# A nanobody against an Rv2179c-like exoribonuclease domain

The surface this nanobody covers is built from helices and loops, with exposed aromatic and aliphatic side chains lying among acidic ones. It belongs to a 3'-5' exoribonuclease Rv2179c-like domain-containing protein from Betaproteobacteria.

Target sequence: MVSLLFFDCEFTDLSSSASLISAGFITQSGDSFYAELSDYEEASCNDFVKATVLPLLSSPAISTADFLSALTDWLSSRGEDFMFIADSDWDQMILTKTFVSVGMTIPKNWRFQKAPDNFASGMQRNLFNDEIAAFFLRHRDQKQHHALTDACAIRSAYLRAASGY

Starting nanobody: EVQLVESGGGVVQPGGSLRLSCAASGFTFSDFDMSWVRQAPGKGPEWVSSITSDGDRTYYADSVKGRFTISRDNSKNTLYLQMNSLRPEDTALYYCAREGGPLLPGGDKSSQGTLVTVSS

Predicted starting complex, target first:
Amino acid sequence: MVSLLFFDCEFTDLSSSASLISAGFITQSGDSFYAELSDYEEASCNDFVKATVLPLLSSPAISTADFLSALTDWLSSRGEDFMFIADSDWDQMILTKTFVSVGMTIPKNWRFQKAPDNFASGMQRNLFNDEIAAFFLRHRDQKQHHALTDACAIRSAYLRAASGY
Amino acid sequence: EVQLVESGGGVVQPGGSLRLSCAASGFTFSDFDMSWVRQAPGKGPEWVSSITSDGDRTYYADSVKGRFTISRDNSKNTLYLQMNSLRPEDTALYYCAREGGPLLPGGDKSSQGTLVTVSS
Repeated sequence: MVSLLFFDCEFTDLSSSASLISAGFITQSGDSFYAELSDYEEASCNDFVKATVLPLLSSPAISTADFLSALTDWLSSRGEDFMFIADSDWDQMILTKTFVSVGMTIPKNWRFQKAPDNFASGMQRNLFNDEIAAFFLRHRDQKQHHALTDACAIRSAYLRAASGY
Repeated sequence: EVQLVESGGGVVQPGGSLRLSCAASGFTFSDFDMSWVRQAPGKGPEWVSSITSDGDRTYYADSVKGRFTISRDNSKNTLYLQMNSLRPEDTALYYCAREGGPLLPGGDKSSQGTLVTVSS
């Protein structure tokens, strides 16, 4: 059985040299994992990231190796095969780069999809996008650019699109 | 469906000006921060500028500060980039990206960006 996992990454810049700042993951059932990393360089963040992402960080930062170990341990009791769902190709690319940075590779039982592109129906893609907007309206005290909040929005939007309502 | 369509590129002499537009559809444009990103031939993507959803704050890469101005018109679902004092090193494919939302930094397959060429 393939377990769905919704995730979002925040990273230093929209460039090939970008590094992971934080990552949020949430299962279909609502169990979540969130981490802030210590290994990125603040000087590598563009001014937008400094103004919108960095102020939302509130957790003690952990090393890249500790993040990957904690993530894989957290997943070990939540399924055997995973489909990771994000809203951009950057999220998969940055997560992959993060594994490579400590000499690791993405586990072979992890697969990735980009929503809403993975839906064949234009109606499903519209429902996804409508729910993203509705999510932040319902949660007006939550800010975009927090990795766990954004992962929760993706989860809500994906489940709505998949159900057809 | 979410679409971002860039226009306004072209060939200009050094010191010239261009104004780029990005027409957004398929989502509530005014809810999202927006960015311009460029990719020069043979190079990776480079962030250029960002603007907050309400337009109150703007951010620029050091390489373009003082020469480029990002703006938006939420009533027209359109993002703009005014580029002045253009230099040969500004030659690139320019595309817009929605920040913090579910899509395509740098546009999707139907959004190819708009080419700016600065040459004498």

All structures and binding changes here are computed predictions, not experimental observations. Numbering runs sequentially along each chain and follows no antibody scheme. Each variant is compared with its parent, the best design up to that point.

## The Phe48 helix and the binder's CDR3 loop

Would you expect Y59N/P105L to help this binder engage the target? Binder Tyr59 rests on target Asp47, Phe48 and Ala51, and binder Pro105 on target Leu14 and Trp90. No, the pair is predicted to hinder engagement. The variant finds no reliable pose, and either substitution could be responsible.

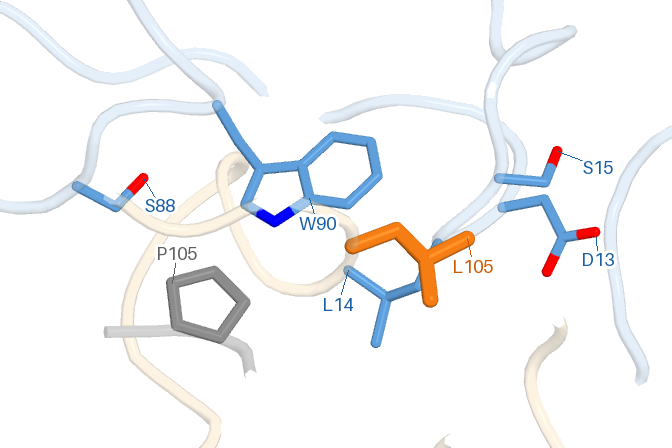
P105L near target Leu14 and Trp90, overlaid on the parent's pose, with the old side chain gray, the new one orange and target residues blue. The close-ups each come from a single predicted structure, whose polar contacts are dashed; the text follows the consensus of the predictions, so the two can differ.

Is the G100K variant a stronger or weaker binder than the parent? Binder Gly100 only grazes target Gln144 and His145. Neither: it is predicted to be about on par. Lys100 forms salt bridges with target Asp8 and Asp87 and lies against Asp150, while binder Pro102 loses its contact with Asp87. The cost of stripping water from these charges may cancel what their pairing gains.

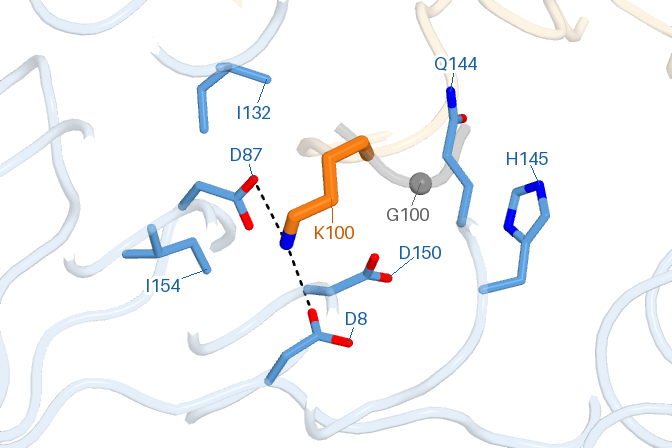
G100K with target Asp8, Asp87 and Asp150.

For binding, is S50V an upgrade or a downgrade? Binder Ser50 sits against target Phe48. A predicted downgrade. No dependable pose emerges, perhaps because a branched side chain needs more room than the space beside the ring allows.

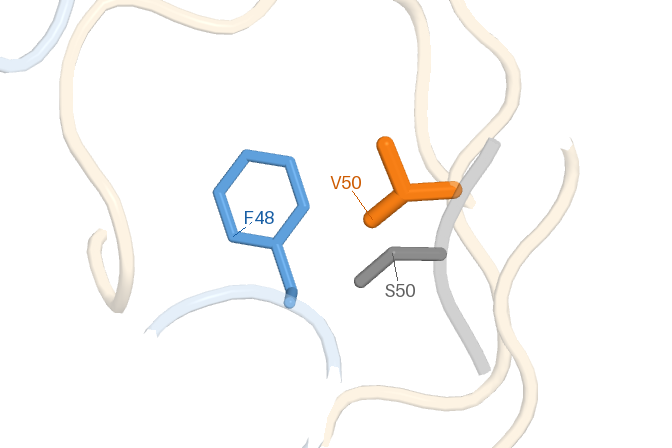
S50V beside target Phe48.

Relative to the parent, is Y59I/P102I a tighter or a looser binder? Binder Tyr59 covers target Asp47, Phe48 and Ala51, while binder Pro102 meets target Asp87 and Ile132. Far looser, by prediction. The variant cannot be placed with confidence, so contacts cannot tell the two substitutions apart.

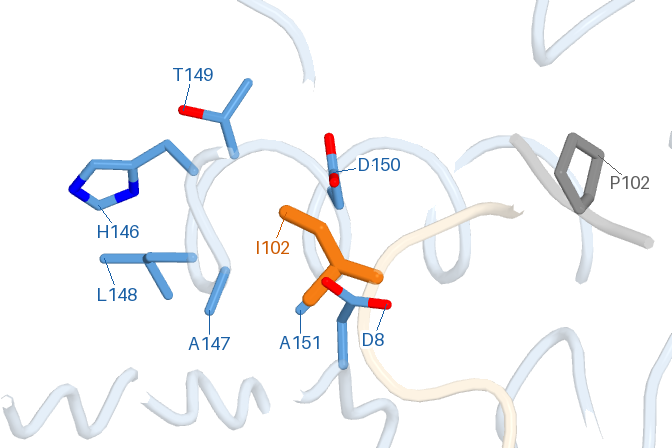
P102I, overlaid on the parent's pose, near target Asp8, His146 and Asp150.

Does R98N/L103D improve recognition of the target? Binder Arg98 just brushes target Asn129, as binder Leu103 does target Asp87. Yes, predicted recognition improves, and this variant becomes the parent. The pose shifts, leaving Asn98 without a steady partner and Asp103 near the like charge of target Asp150. Binder Glu99 and Pro102 also lose their contacts with target Phe48 and Asp87, respectively. These contacts do not explain the gain, and neither substitution can be credited alone.

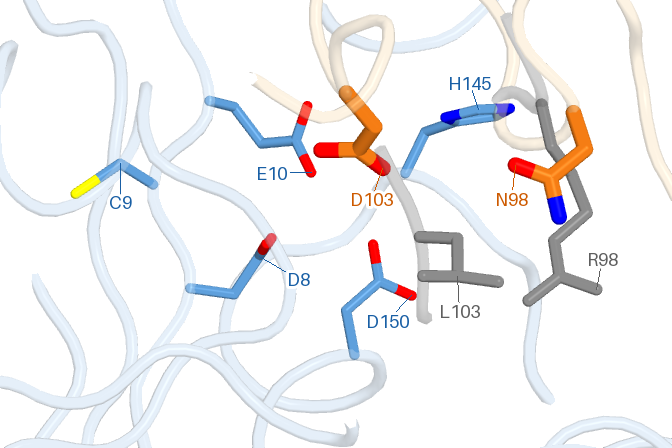
R98N/L103D, with the earlier binder overlaid on the variant's pose, near target Asp8, Glu10, His145 and Asp150.

Would you expect G26A/S50I to help engagement? Binder Gly26 lightly touches target Asn129, and binder Ser50 adjoins target Phe48. No, it is expected to hinder engagement severely. There is no convincing pose. The result echoes S50V and would fit crowding at position 50, although Ala26 may contribute.

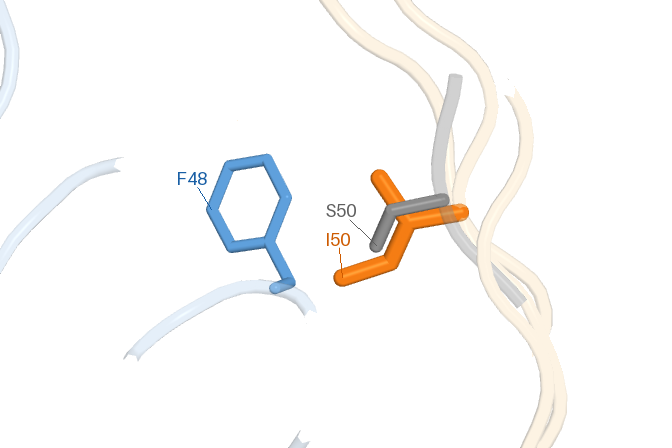
S50I beside target Phe48.

Is P102G a stronger or weaker binder than the parent? Binder Pro102 now makes only glancing contact with target Glu10 and Leu14. Stronger, as modelled, and the substitution is carried forward. The pose shifts again, and Gly102 holds no steady contact in it. Proline restricts the backbone whereas glycine frees it, so the benefit may come from letting the loop settle differently.

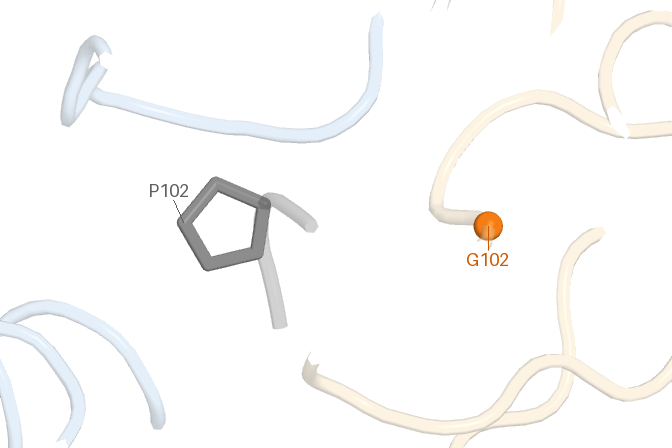
P102G, with the earlier binder overlaid on the variant's pose and no target residue close enough to draw.

Is Y59R an upgrade or a downgrade for binding? Binder Tyr59 still lies across target Asp47, Phe48 and Ala51. A large predicted downgrade, with no reliable pose. Arginine could in principle pair with Asp47, but a flexible, charged chain seems a poor replacement for a flat ring.

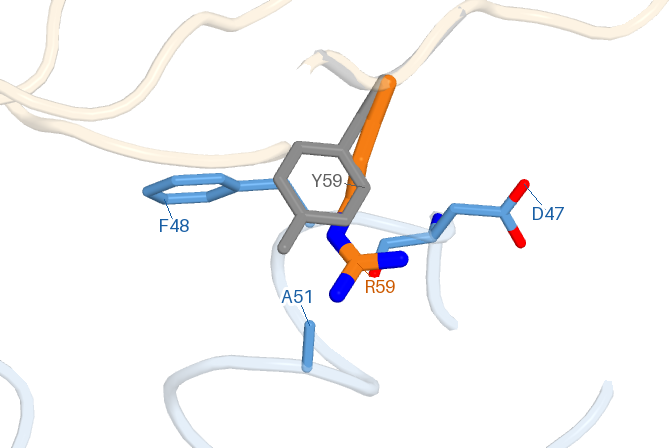
Y59R, overlaid on the parent's pose, with target Asp47, Phe48 and Ala51.

## CDR1 and the surface from Ala133 to Phe48

Does D31V make a tighter or a looser binder? Binder Asp31 scarcely reaches target Ala133 and Gln144. Much tighter, by prediction, and this variant becomes the parent. Val31 nestles against target Ala133 and Leu137 and makes a backbone hydrogen bond to Gln144. Neighbouring binder Phe32 also gains contact with Ala133. A compact nonpolar side chain probably suits this hydrophobic patch better than a carboxylate, which prefers to stay in water.

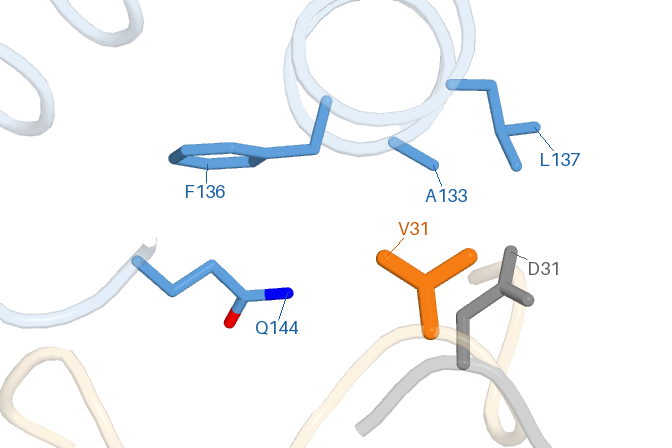
D31V with target Ala133, Phe136, Leu137 and Gln144.

Does D33N improve recognition? Binder Asp33 leans on target Phe48 and hydrogen-bonds to His145. No, predicted recognition worsens sharply. Asn33 keeps both interactions, and binder Glu99 gains a hydrogen bond to His145, but binder Glu1 and Val37 lose their packing against target Arg125 and Leu14, respectively. The local contacts do not explain so large a drop, though the negative charge itself may matter.

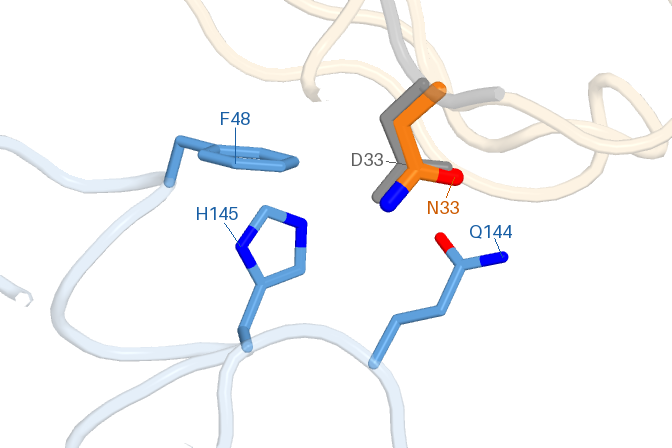
D33N with target Phe48, Gln144 and His145.

Would you expect Y59M to help engagement? Binder Tyr59 spans target Asp47, Phe48 and Ala51. No, it is predicted to hinder engagement greatly. Met59 keeps Asp47 and Phe48 but misses Ala51, and binder Glu1 loses its packing against target Arg125. Hydrophobic character alone apparently cannot replace the shape of tyrosine.

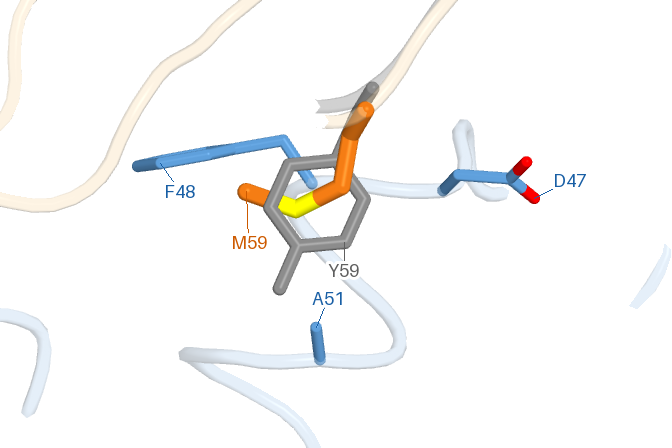
Y59M with target Asp47, Phe48 and Ala51.

Is D33F a stronger or weaker binder than the parent? Binder Asp33 touches target Phe48 and shares a hydrogen bond with His145. Far weaker, as computed. Phe33 contacts target Phe48, Thr52 and His145, but the hydrogen bond is gone. Binder Val31 also loses its hold on target Leu137 and Gln144. Bulk may disturb the loop, but the feature shared with D33N is the missing charge.

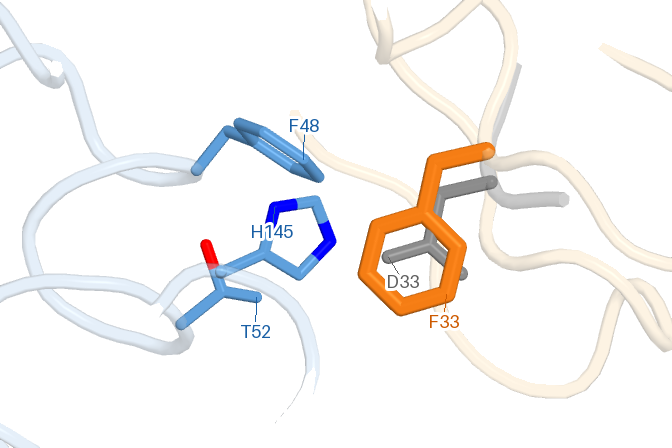
D33F with target Phe48, Thr52 and His145.

## Around target Asp87 and Trp90

For binding, is L104Y an upgrade or a downgrade? Binder Leu104 lies against target Asp89, Trp90 and Met93. Neither: the prediction is a sideways move, and the parent keeps leucine. Tyr104 retains Trp90 and Met93 but not Asp89, which suggests that the patch accepts a ring without rewarding it.

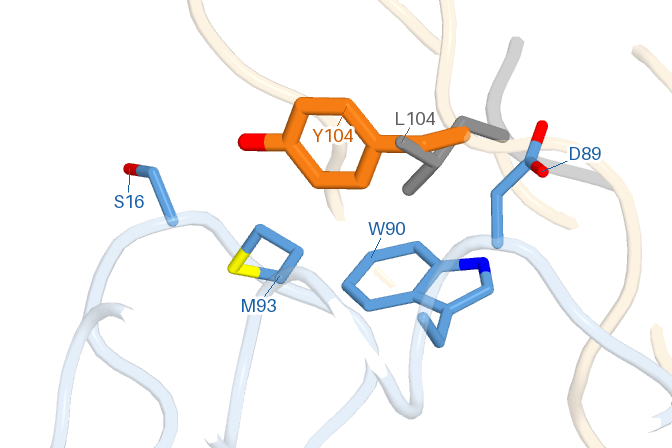
L104Y with target Asp89, Trp90 and Met93.

Relative to the parent, is Y59Q/G102F tighter or looser? Binder Tyr59 rests on target Asp47, Phe48 and Ala51, and in this parent binder Gly102 makes a backbone hydrogen bond to target Ser88. Predicted binding is far looser. No trustworthy pose results. Losing the tyrosine could be enough, though a bulky residue at 102 may also constrain the loop.

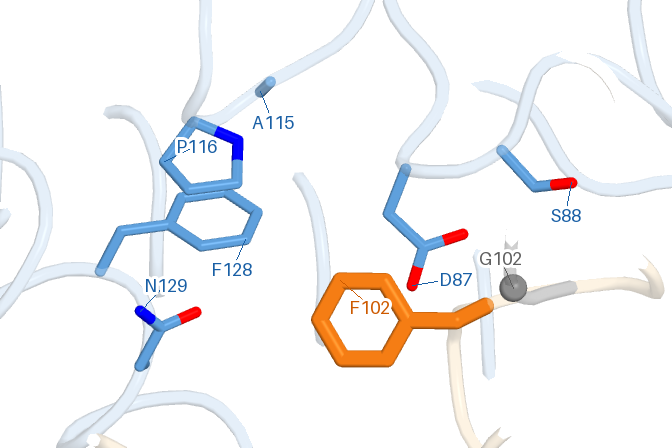
G102F, overlaid on the parent's pose, near target Asp87, Ser88 and Phe128.

Does Y59Q/G101I improve recognition? Binder Tyr59 has the same partners, while binder Gly101 skims target Asp87 and Trp90. No, modelled recognition is much worse. In a shifted pose, Ile101 reaches target Asp87, Ile132, Phe136, Asp150 and Ile154. Gln59, however, keeps only target Ala51, binder Asp33 leaves target Phe48, and binder Glu1 loses its salt bridge to target Arg125. The new packing apparently fails to repay these losses, though the two substitutions cannot be judged separately.

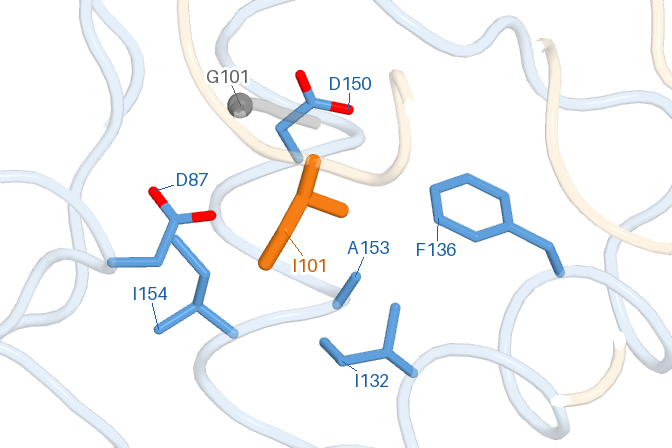
G101I, with the parent overlaid on the variant's pose, among target Asp87, Ile132, Phe136, Asp150 and Ile154.

Would you expect F32R/L104F to help engagement? Binder Phe32 sits on target Ile132 and Ala133, and binder Leu104 on target Asp89, Trp90 and Met93. No, the pair is predicted to hinder it. Phe104 keeps the leucine's partners, whereas Arg32 hardly reaches target Asp87 and Ile132. Binder residues 26 to 28 gain contacts around target Asn129 and Ala133, but binder Val2 loses Asn129 and binder Val31 loses target Leu137. Disturbed CDR1 packing is a plausible cause, although neither substitution is tested alone.

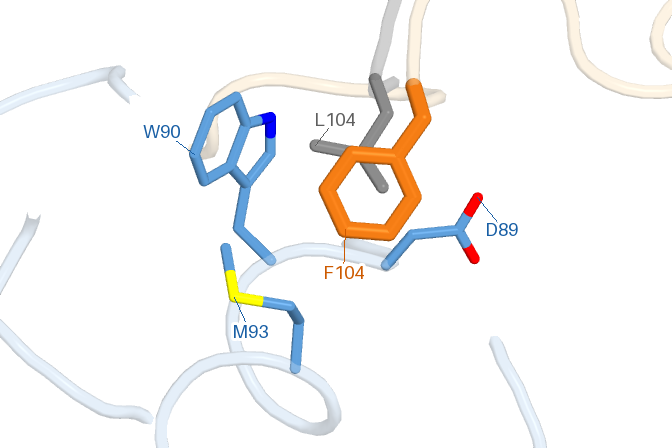
L104F with target Asp89, Trp90 and Met93.

## The helical patches at Ala133 and Ala51

Is V31F a stronger or weaker binder than the parent? Binder Val31 contacts target Ala133 and Leu137, with a backbone hydrogen bond to Gln144. Weaker, by prediction. Phe31 keeps only Ala133, and binder Phe32 loses its own contact with that residue. The ring is probably too large to sit where valine does.

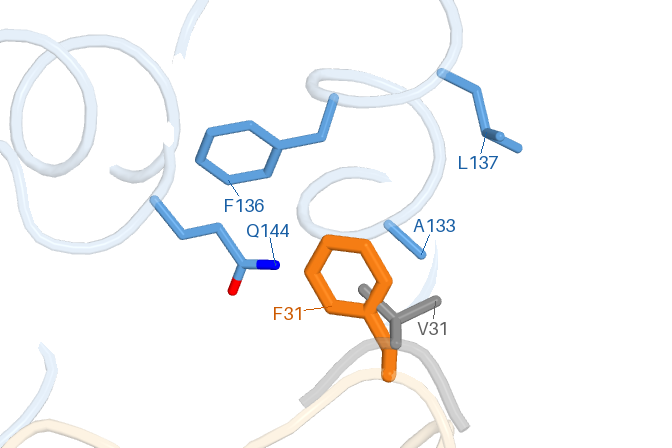
V31F with target Ala133, Phe136, Leu137 and Gln144.

Is Y59T an upgrade or a downgrade for binding? Binder Tyr59 covers target Asp47, Phe48 and Ala51. A steep predicted downgrade. Thr59 touches Asp47 and Phe48, leaving Ala51 to binder Arg57. Farther away, binder Val37 loses target Leu14, and binder Asp103 loses a salt bridge to target Lys114. Like the other replacements, threonine seems unable to supply the broad face of tyrosine.

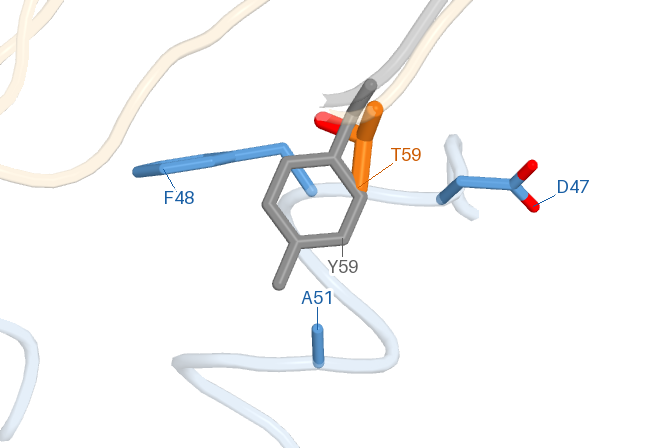
Y59T with target Asp47, Phe48 and Ala51.

## The whole interface

The best design overall carries D31V/R98N/P102G/L103D. It has a confidently modelled interface and is predicted to bind far better than the starting nanobody.

Final sequence: EVQLVESGGGVVQPGGSLRLSCAASGFTFSVFDMSWVRQAPGKGPEWVSSITSDGDRTYYADSVKGRFTISRDNSKNTLYLQMNSLRPEDTALYYCANEGGGDLPGGDKSSQGTLVTVSS

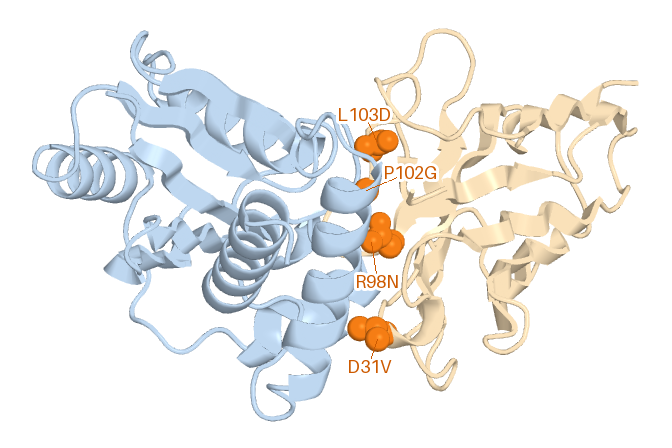
The final complex, with the target pale blue, the binder pale orange and the side chains that differ from the start as orange spheres.

The predictions favor a binder that closely surrounds target Phe48, with tyrosine at 59, a small serine at 50 and aspartate at 33, which also hydrogen-bonds to target His145. Binder Trp47 and Glu99 join this cluster, and binder Lys65 pairs with target Asp47, although no variant tests these three. Against the target helix bearing Ile132, Ala133 and Leu137, the favored arrangement is a compact hydrophobic valine at 31 beside phenylalanine at 32.

In CDR3, the predictions favor glycine at 102, and Asn98 with Asp103 as a pair. In the final pose, Asp103 forms a salt bridge with target Lys114 despite lying near target Asp89 and Asp117. Position 104 accepts leucine or tyrosine against target Trp90 and Met93.

The changes to avoid are replacing binder Tyr59, putting a branched hydrophobic residue at 50, removing the charge at 33, and placing an acid or a large ring at 31. Extra salt bridges or packing at one position do not by themselves improve predicted binding, so each new contact has to be weighed against what the rest of the interface gives up.